Scientist: A helical proline sits beside an exposed strand edge on our target, the RNA-binding domain of a bacterial DbpA/CsdA DEAD box helicase. A 63-residue minibinder is modelled against that site.

The target sequence is MVRIYIAAGRRMGIRPADLVGAIANEAKVNPRGIGDIEIADGFSLVELPECDADRVVQALSGATMRGRKVAVRRDDGRTRQR

The starting binder, our first reference, is MDAYFFRYRDSDGRIYFVVFFNDPSKISEEEILEVAYELMRSLGAKRARVEIDDGMITIYVDP

Folding the sequences together gives this model.
Amino acid sequence: MVRIYIAAGRRMGIRPADLVGAIANEAKVNPRGIGDIEIADGFSLVELPECDADRVVQALSGATMRGRKVAVRRDDGRTRQR
Amino acid sequence: MDAYFFRYRDSDGRIYFVVFFNDPSKISEEEILEVAYELMRSLGAKRARVEIDDGMITIYVDP
């Protein structure tokens, strides 16, 4: 399992349903494999099987949530290099 | 009927077990309550909350 980072959170009105719906509809990934979801004020983290992570990141990078395009990245422990 | 299960942490750090349905036309109110009840029993939870939002149904179970 790996985590993906989504630059949208509670301040944008993001709910678990928004994240699950986007993954299922945009990435065509079996959402049954979704692990833990965290929704912070300005971002969200979603756990996915490693085999699905890149597909979801690519698919959601071109999608909108709540009418706004959001940044999506894989969070694999090499982030935060300033 | 497709139901998706995951664990959710909100911004206050609380953890919920969540069931999501993406097609409310395929589940009745009675079936929603049955799912909530079974999850509460299975997890030993004392309460559940149902959200219906833009035609999507989310059940939060607070263990």

How do they meet?

Colleague: That proline, P16, forms a hydrophobic patch with target V20, I37 and I39, covered by binder F6, Y8 and F20. The binder's first strand pairs with the target backbone at I37 and I39. All structures and binding effects here are computed estimates that experiments would have to confirm.

Scientist: What does Y4->F + D12->E do to the binder?

Colleague: Y4, on the first strand, rests against target P31, and loop residue D12 grazes target R10. The modelled interface holds level, so the reference stays. F4 touches target P31 and R32, E12 forms a salt bridge with R10, and binder S11 hydrogen-bonds to target D41, all without clear benefit.

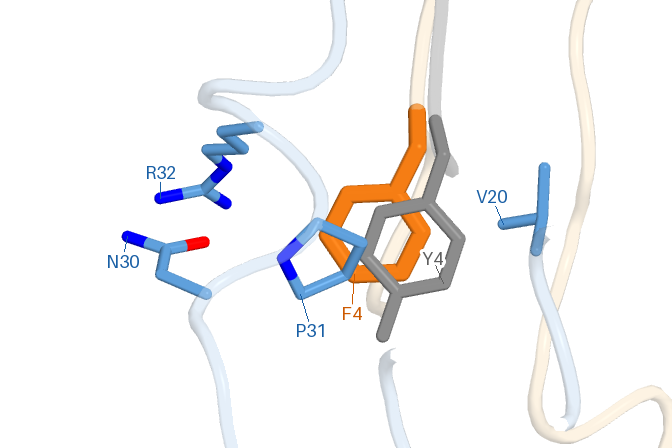
Y4->F near target P31 and R32, with the old side chain gray, the new one orange and target residues blue. Here and below, any dashes link polar atoms that lie close in one sampled model; the text follows the consensus of the predictions, so the two can differ.

Scientist: And Y4->R alone?

Colleague: This removes the ring lying on target P31. The modelled interface deteriorates sharply, and the mutant has no reliable placement. A positive charge probably suits neither nonpolar P31 nor neighbouring R32.

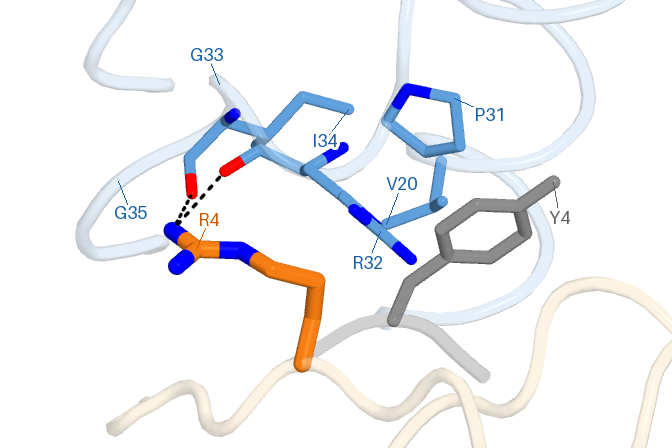
Y4->R beside target V20, P31 and R32.

Scientist: What about D2->R + Y4->I + F6->A?

Colleague: Loop residue D2 has no stable contact, Y4 meets target P31, and F6 covers target P16, V20 and I37. The modelled interface is essentially unchanged, and the reference stands. R2 approaches the like charge of target R32, I4 keeps P31, and A6 reaches only I37. Binder F20 picks up P16 and I37, perhaps standing in for the missing ring.

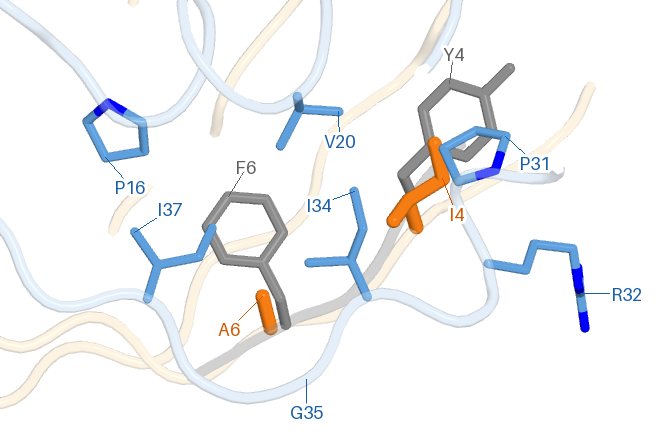
F6->A and Y4->I facing target P16, V20, P31 and I37.

Scientist: How does R9->F + D53->Q fare?

Colleague: R9 pairs with the target backbone and lies against target E38, while D53, on the third strand, forms a salt bridge with target R15. The modelled interface deteriorates. No dependable arrangement emerges; lost charge complementarity is plausible, but either substitution could be responsible.

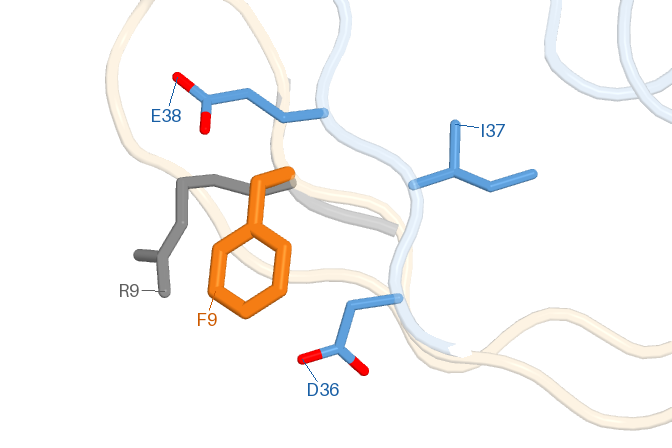
R9->F alongside target D36, I37 and E38.

Scientist: And Y8->F + D10->Q?

Colleague: Both sit on the first strand, Y8 against target P16, I37 and I39, and D10 just brushing I39. The modelled interface deteriorates greatly, leaving the binder's position uncertain. The tyrosine hydroxyl or the aspartate may matter, but this mutant cannot separate them.

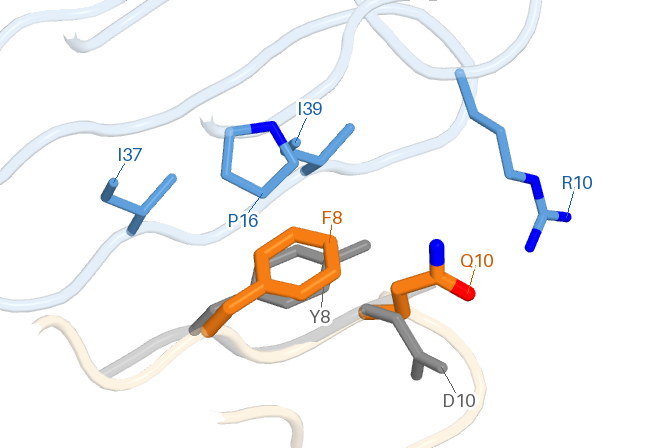
Y8->F and D10->Q near target P16, I37 and I39.

Scientist: What happens with F20->I + N22->M?

Colleague: F20, on the second strand, contacts target A17 and V20, and loop residue N22 has no regular partner. The modelled interface improves, making this the reference. I20 keeps both contacts, and M22 skims target V20, G21, A24 and N25. Binder F6 trades target P16 for I34, and binder M56 gains G21. The sheet may fit the target helix better, though neither substitution can be credited alone.

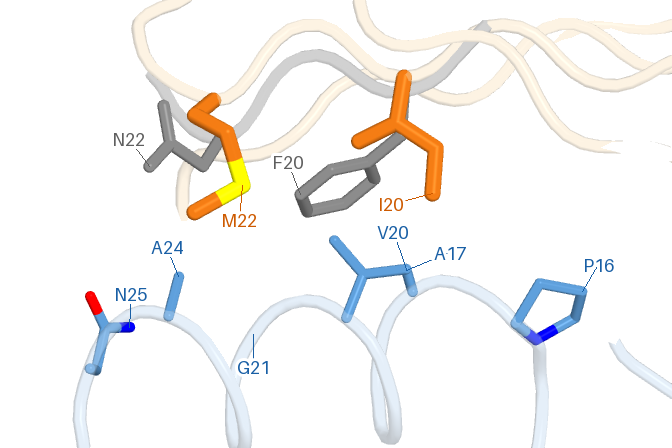
F20->I and N22->M opposite target A17, V20, G21 and A24.

Scientist: What about Y8->Q + S11->V?

Colleague: Y8 covers target P16, I37 and I39. Loop residue S11 touches target R10 and A40 and hydrogen-bonds with I39, D41 and R82. Here the modelled interface deteriorates. Q8 loses I37, and V11 rests on A40 and D41 without those hydrogen bonds. Either loss could explain the result.

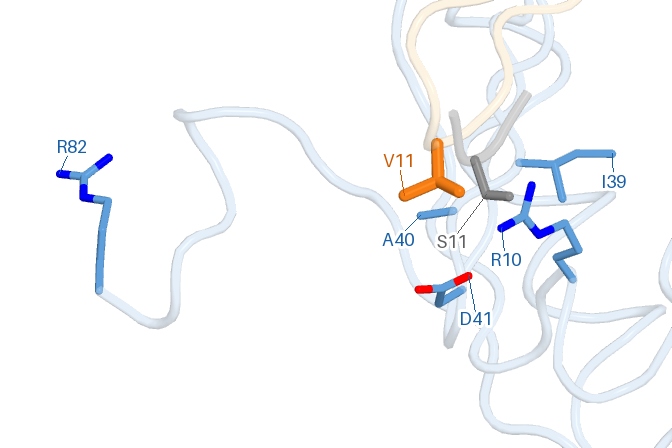
S11->V among target R10, I39, A40 and D41.

Scientist: And F6->V + M56->F?

Colleague: F6 now touches target V20, I34 and I37, and M56, on the fourth strand, meets target A17 and G21. There is little change in the modelled interface, so neither is kept. V6 loses V20, while F56 retains both contacts and might offset that loss with its bulk.

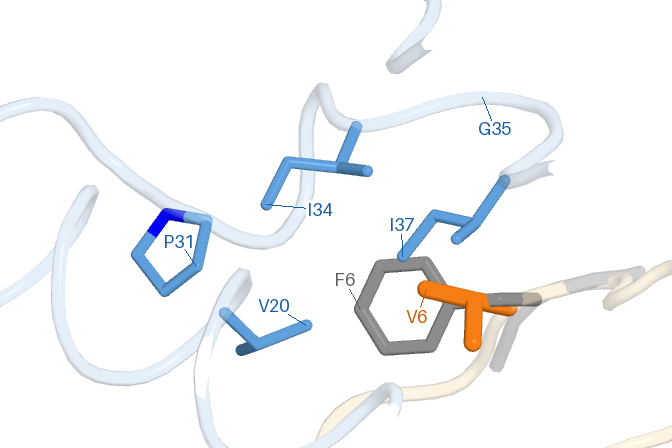
F6->V near target V20, I34 and I37.

Scientist: What does D10->P do?

Colleague: D10 only grazes target I39. The modelled interface deteriorates severely, with no trustworthy docking. Proline lacks an amide hydrogen and restricts the backbone, so it probably distorts the pairing strand.

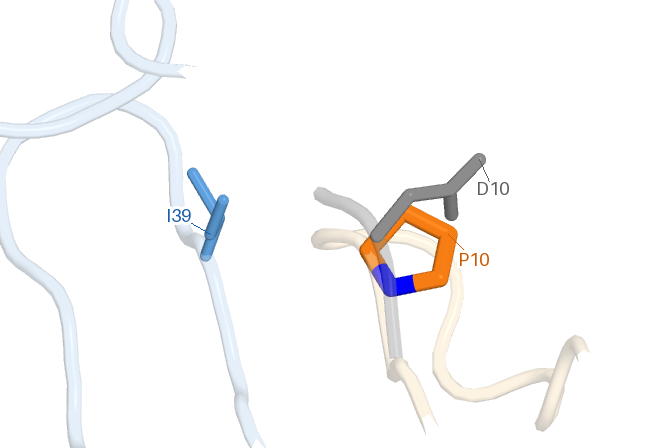
D10->P beside target I39.

Scientist: How about M22->P + Y37->R?

Colleague: M22 lightly touches the target around G21 and A24, and Y37, in the binder's helix, has no lasting contact. The modelled interface improves, and both enter the reference. Neither new residue steadily touches the target. Binder Y4 gains target V20 and binder F6 regains target P16, while the D53 bridge to target R15 and the M56 contact with target G21 disappear. The effect seems indirect.

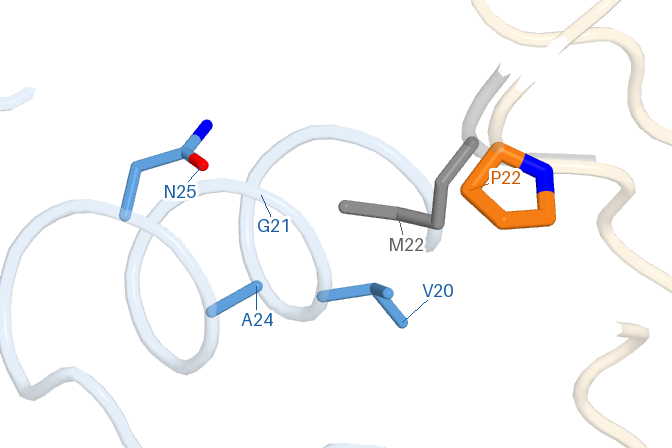
M22->P opposite target V20, G21, A24 and N25.

Scientist: And D12->E + P22->M + I57->V?

Colleague: None of these, in two loops and the fourth strand, consistently contacts the target. With this mutant the modelled interface deteriorates. M22 reaches target A24 and the bridge to target R15 returns, but binder Y4 loses target V20. These shifts offer no clear explanation.

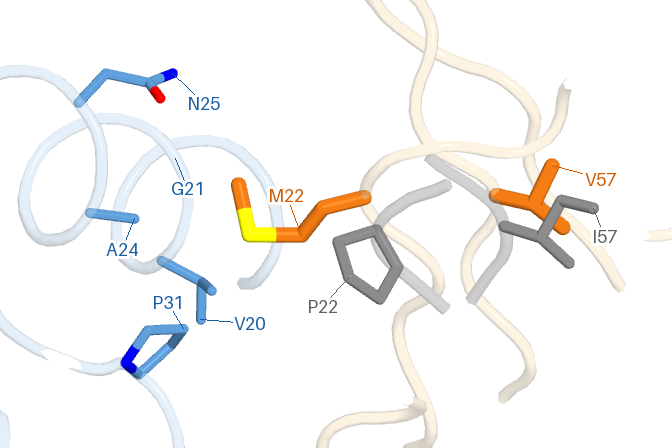
P22->M and I57->V with target V20, A24 and P31.

Scientist: What about P22->M + I27->L?

Colleague: Both are loop residues without stable target contacts. The modelled interface stays comparable, and the reference remains. M22 brushes the target around A24, while binder Y4 and F6 lose target V20 and I34 respectively. Proline therefore seems dispensable at binder position 22.

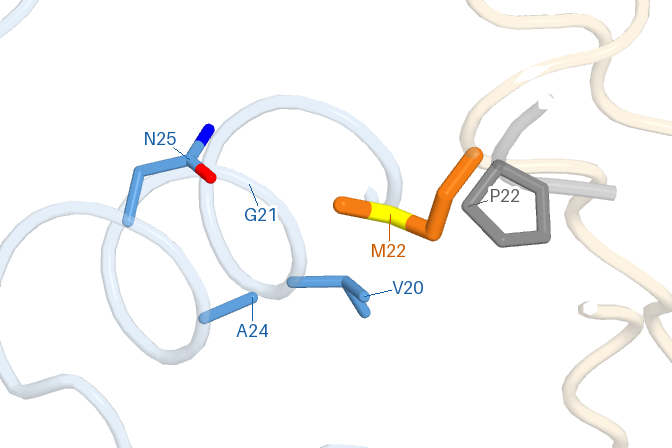
P22->M near target V20, G21, A24 and N25.

Scientist: And F6->V by itself?

Colleague: In this reference F6 spans target P16, V20, I34 and I37. The modelled interface deteriorates markedly. V6 reaches only I34 and I37, and binder S11 loses target R10. Both mutants that tolerate a small residue here have phenylalanine at binder position 20 or 56, so the patch may need a large ring nearby, although those backgrounds also differ elsewhere.

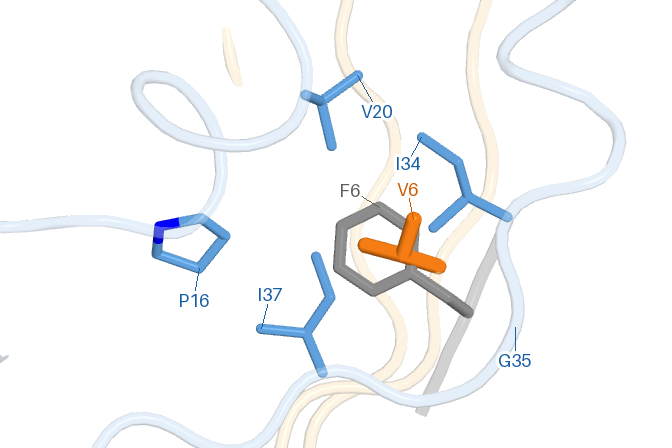
F6->V facing target P16, V20, I34 and I37.

Scientist: What comes of D12->E + I15->V?

Colleague: Neither D12 nor second-strand I15 holds a target contact. The modelled interface is much the same, and neither substitution is retained. The new residues make no steady contact either, as seems reasonable for conservative changes outside the interface.

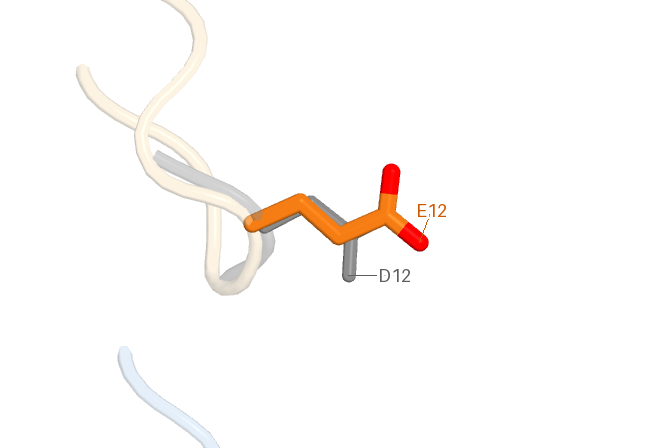
D12->E, with no target residue close enough to draw.

Scientist: And Y60->V?

Colleague: Y60, on the fourth strand, lies against target P16. The modelled interface deteriorates steeply. V60 loses that contact, and binder Y4, Y8 and S11 lose target V20, I37 and R10 respectively. The ring probably both covers the proline and supports the surrounding fit.

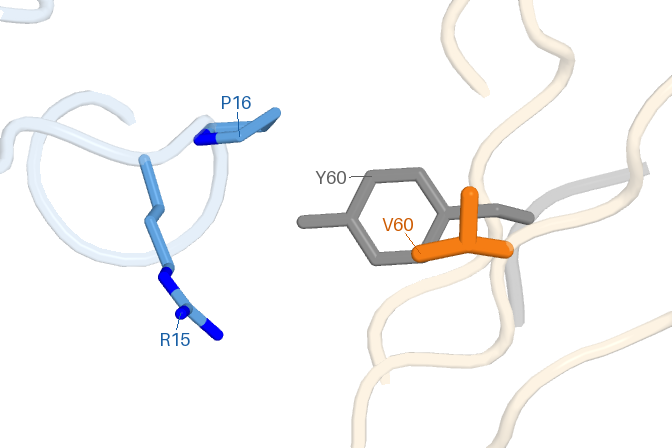
Y60->V beside target R15 and P16.

Scientist: How does A3->K + S11->N + Y60->F fare?

Colleague: Loop residue A3 grazes target R32, S11 meets target R10, I39 and A40, and Y60 covers target P16. The modelled interface improves, giving a new reference. K3 makes a backbone hydrogen bond to R32, N11 adds a hydrogen bond to target D41, and F60 keeps P16. Binder Y8 bonds to target R15 and binder I20 reaches P16, though F6 loses target I34. The added hydrogen bonds may help, but no substitution is isolated.

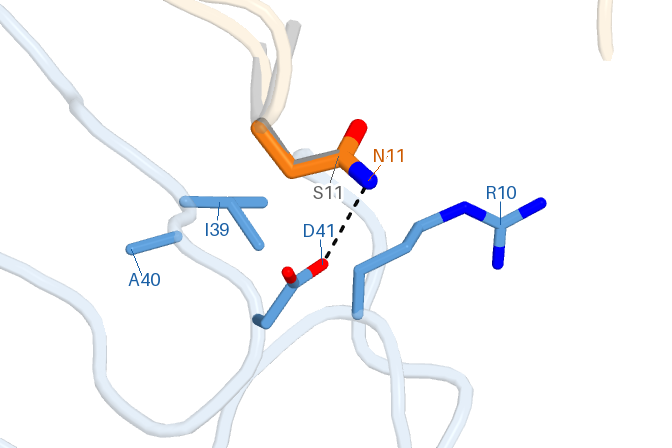
S11->N among target R10, I39, A40 and D41.

Scientist: What about P63->Q?

Colleague: P63 ends the binder chain and has no persistent target contact. The modelled interface improves, and Q63 joins the reference. It has no such contact either, although binder F6 regains target I34 and binder D53 settles against target R15. The cause is unclear from the contacts.

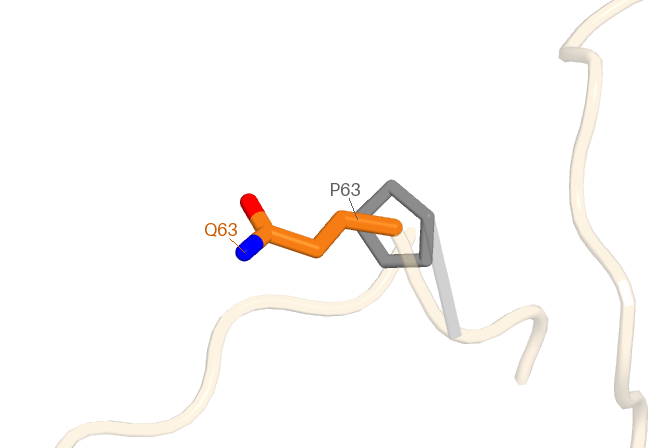
P63->Q, with no target residue near enough to show.

Scientist: And N11->A + P22->M?

Colleague: N11 touches target R10 and A40 and bonds to I39 and D41, while P22 has no steady partner. The modelled interface deteriorates. A11 keeps all but the D41 bond, M22 meets target A24, and binder D12 bridges to R10. Binder D2 and Y4 lose target R32 and V20 respectively. Since M22 is tolerated elsewhere, the missing D41 bond is a plausible cause.

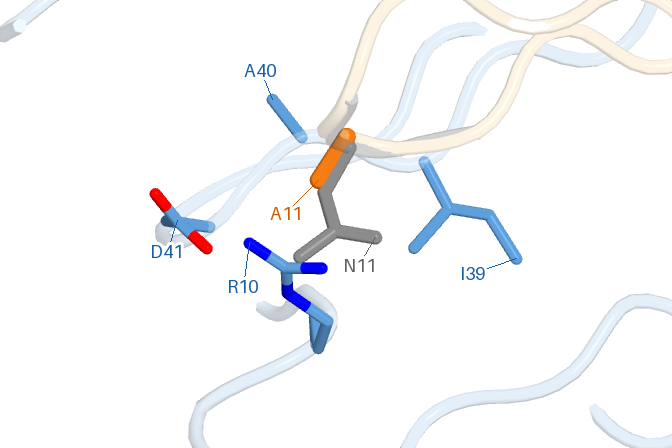
N11->A near target R10, I39, A40 and D41.

Scientist: Which design is best overall?

Colleague: It carries A3->K + S11->N + F20->I + N22->P + Y37->R + Y60->F + P63->Q. Its modelled interface improves greatly over the start and is predicted with confidence.

Its sequence is MDKYFFRYRDNDGRIYFVVIFPDPSKISEEEILEVARELMRSLGAKRARVEIDDGMITIFVDQ

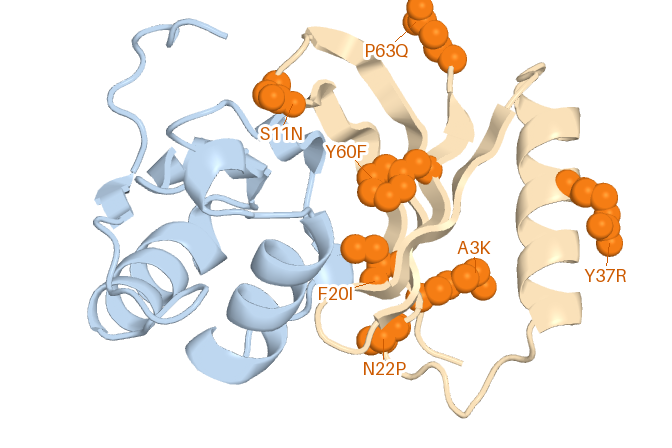
The whole final complex, with the target pale blue, the binder pale orange and side chains that differ from the start as orange spheres.

Scientist: So what does this target want from a binder?

Colleague: The predictions favor a strand paired with target I37 and I39, with binder R7 and R9 alongside the acidic target D36 and E38. They favor aromatic residues at binder positions 6, 8 and 60 around target P16, keeping tyrosine at 8, and hydrophobic side chains at 4 and 20 for target P31, V20 and A17. At the rim, the best model has polar N11 bonding to target D41 and acidic residues meeting target R15, R32 and R66. The predictions argue against arginine at binder position 4, proline at 10 in the pairing strand, valine at 60, and shrinking position 6 without another ring to compensate.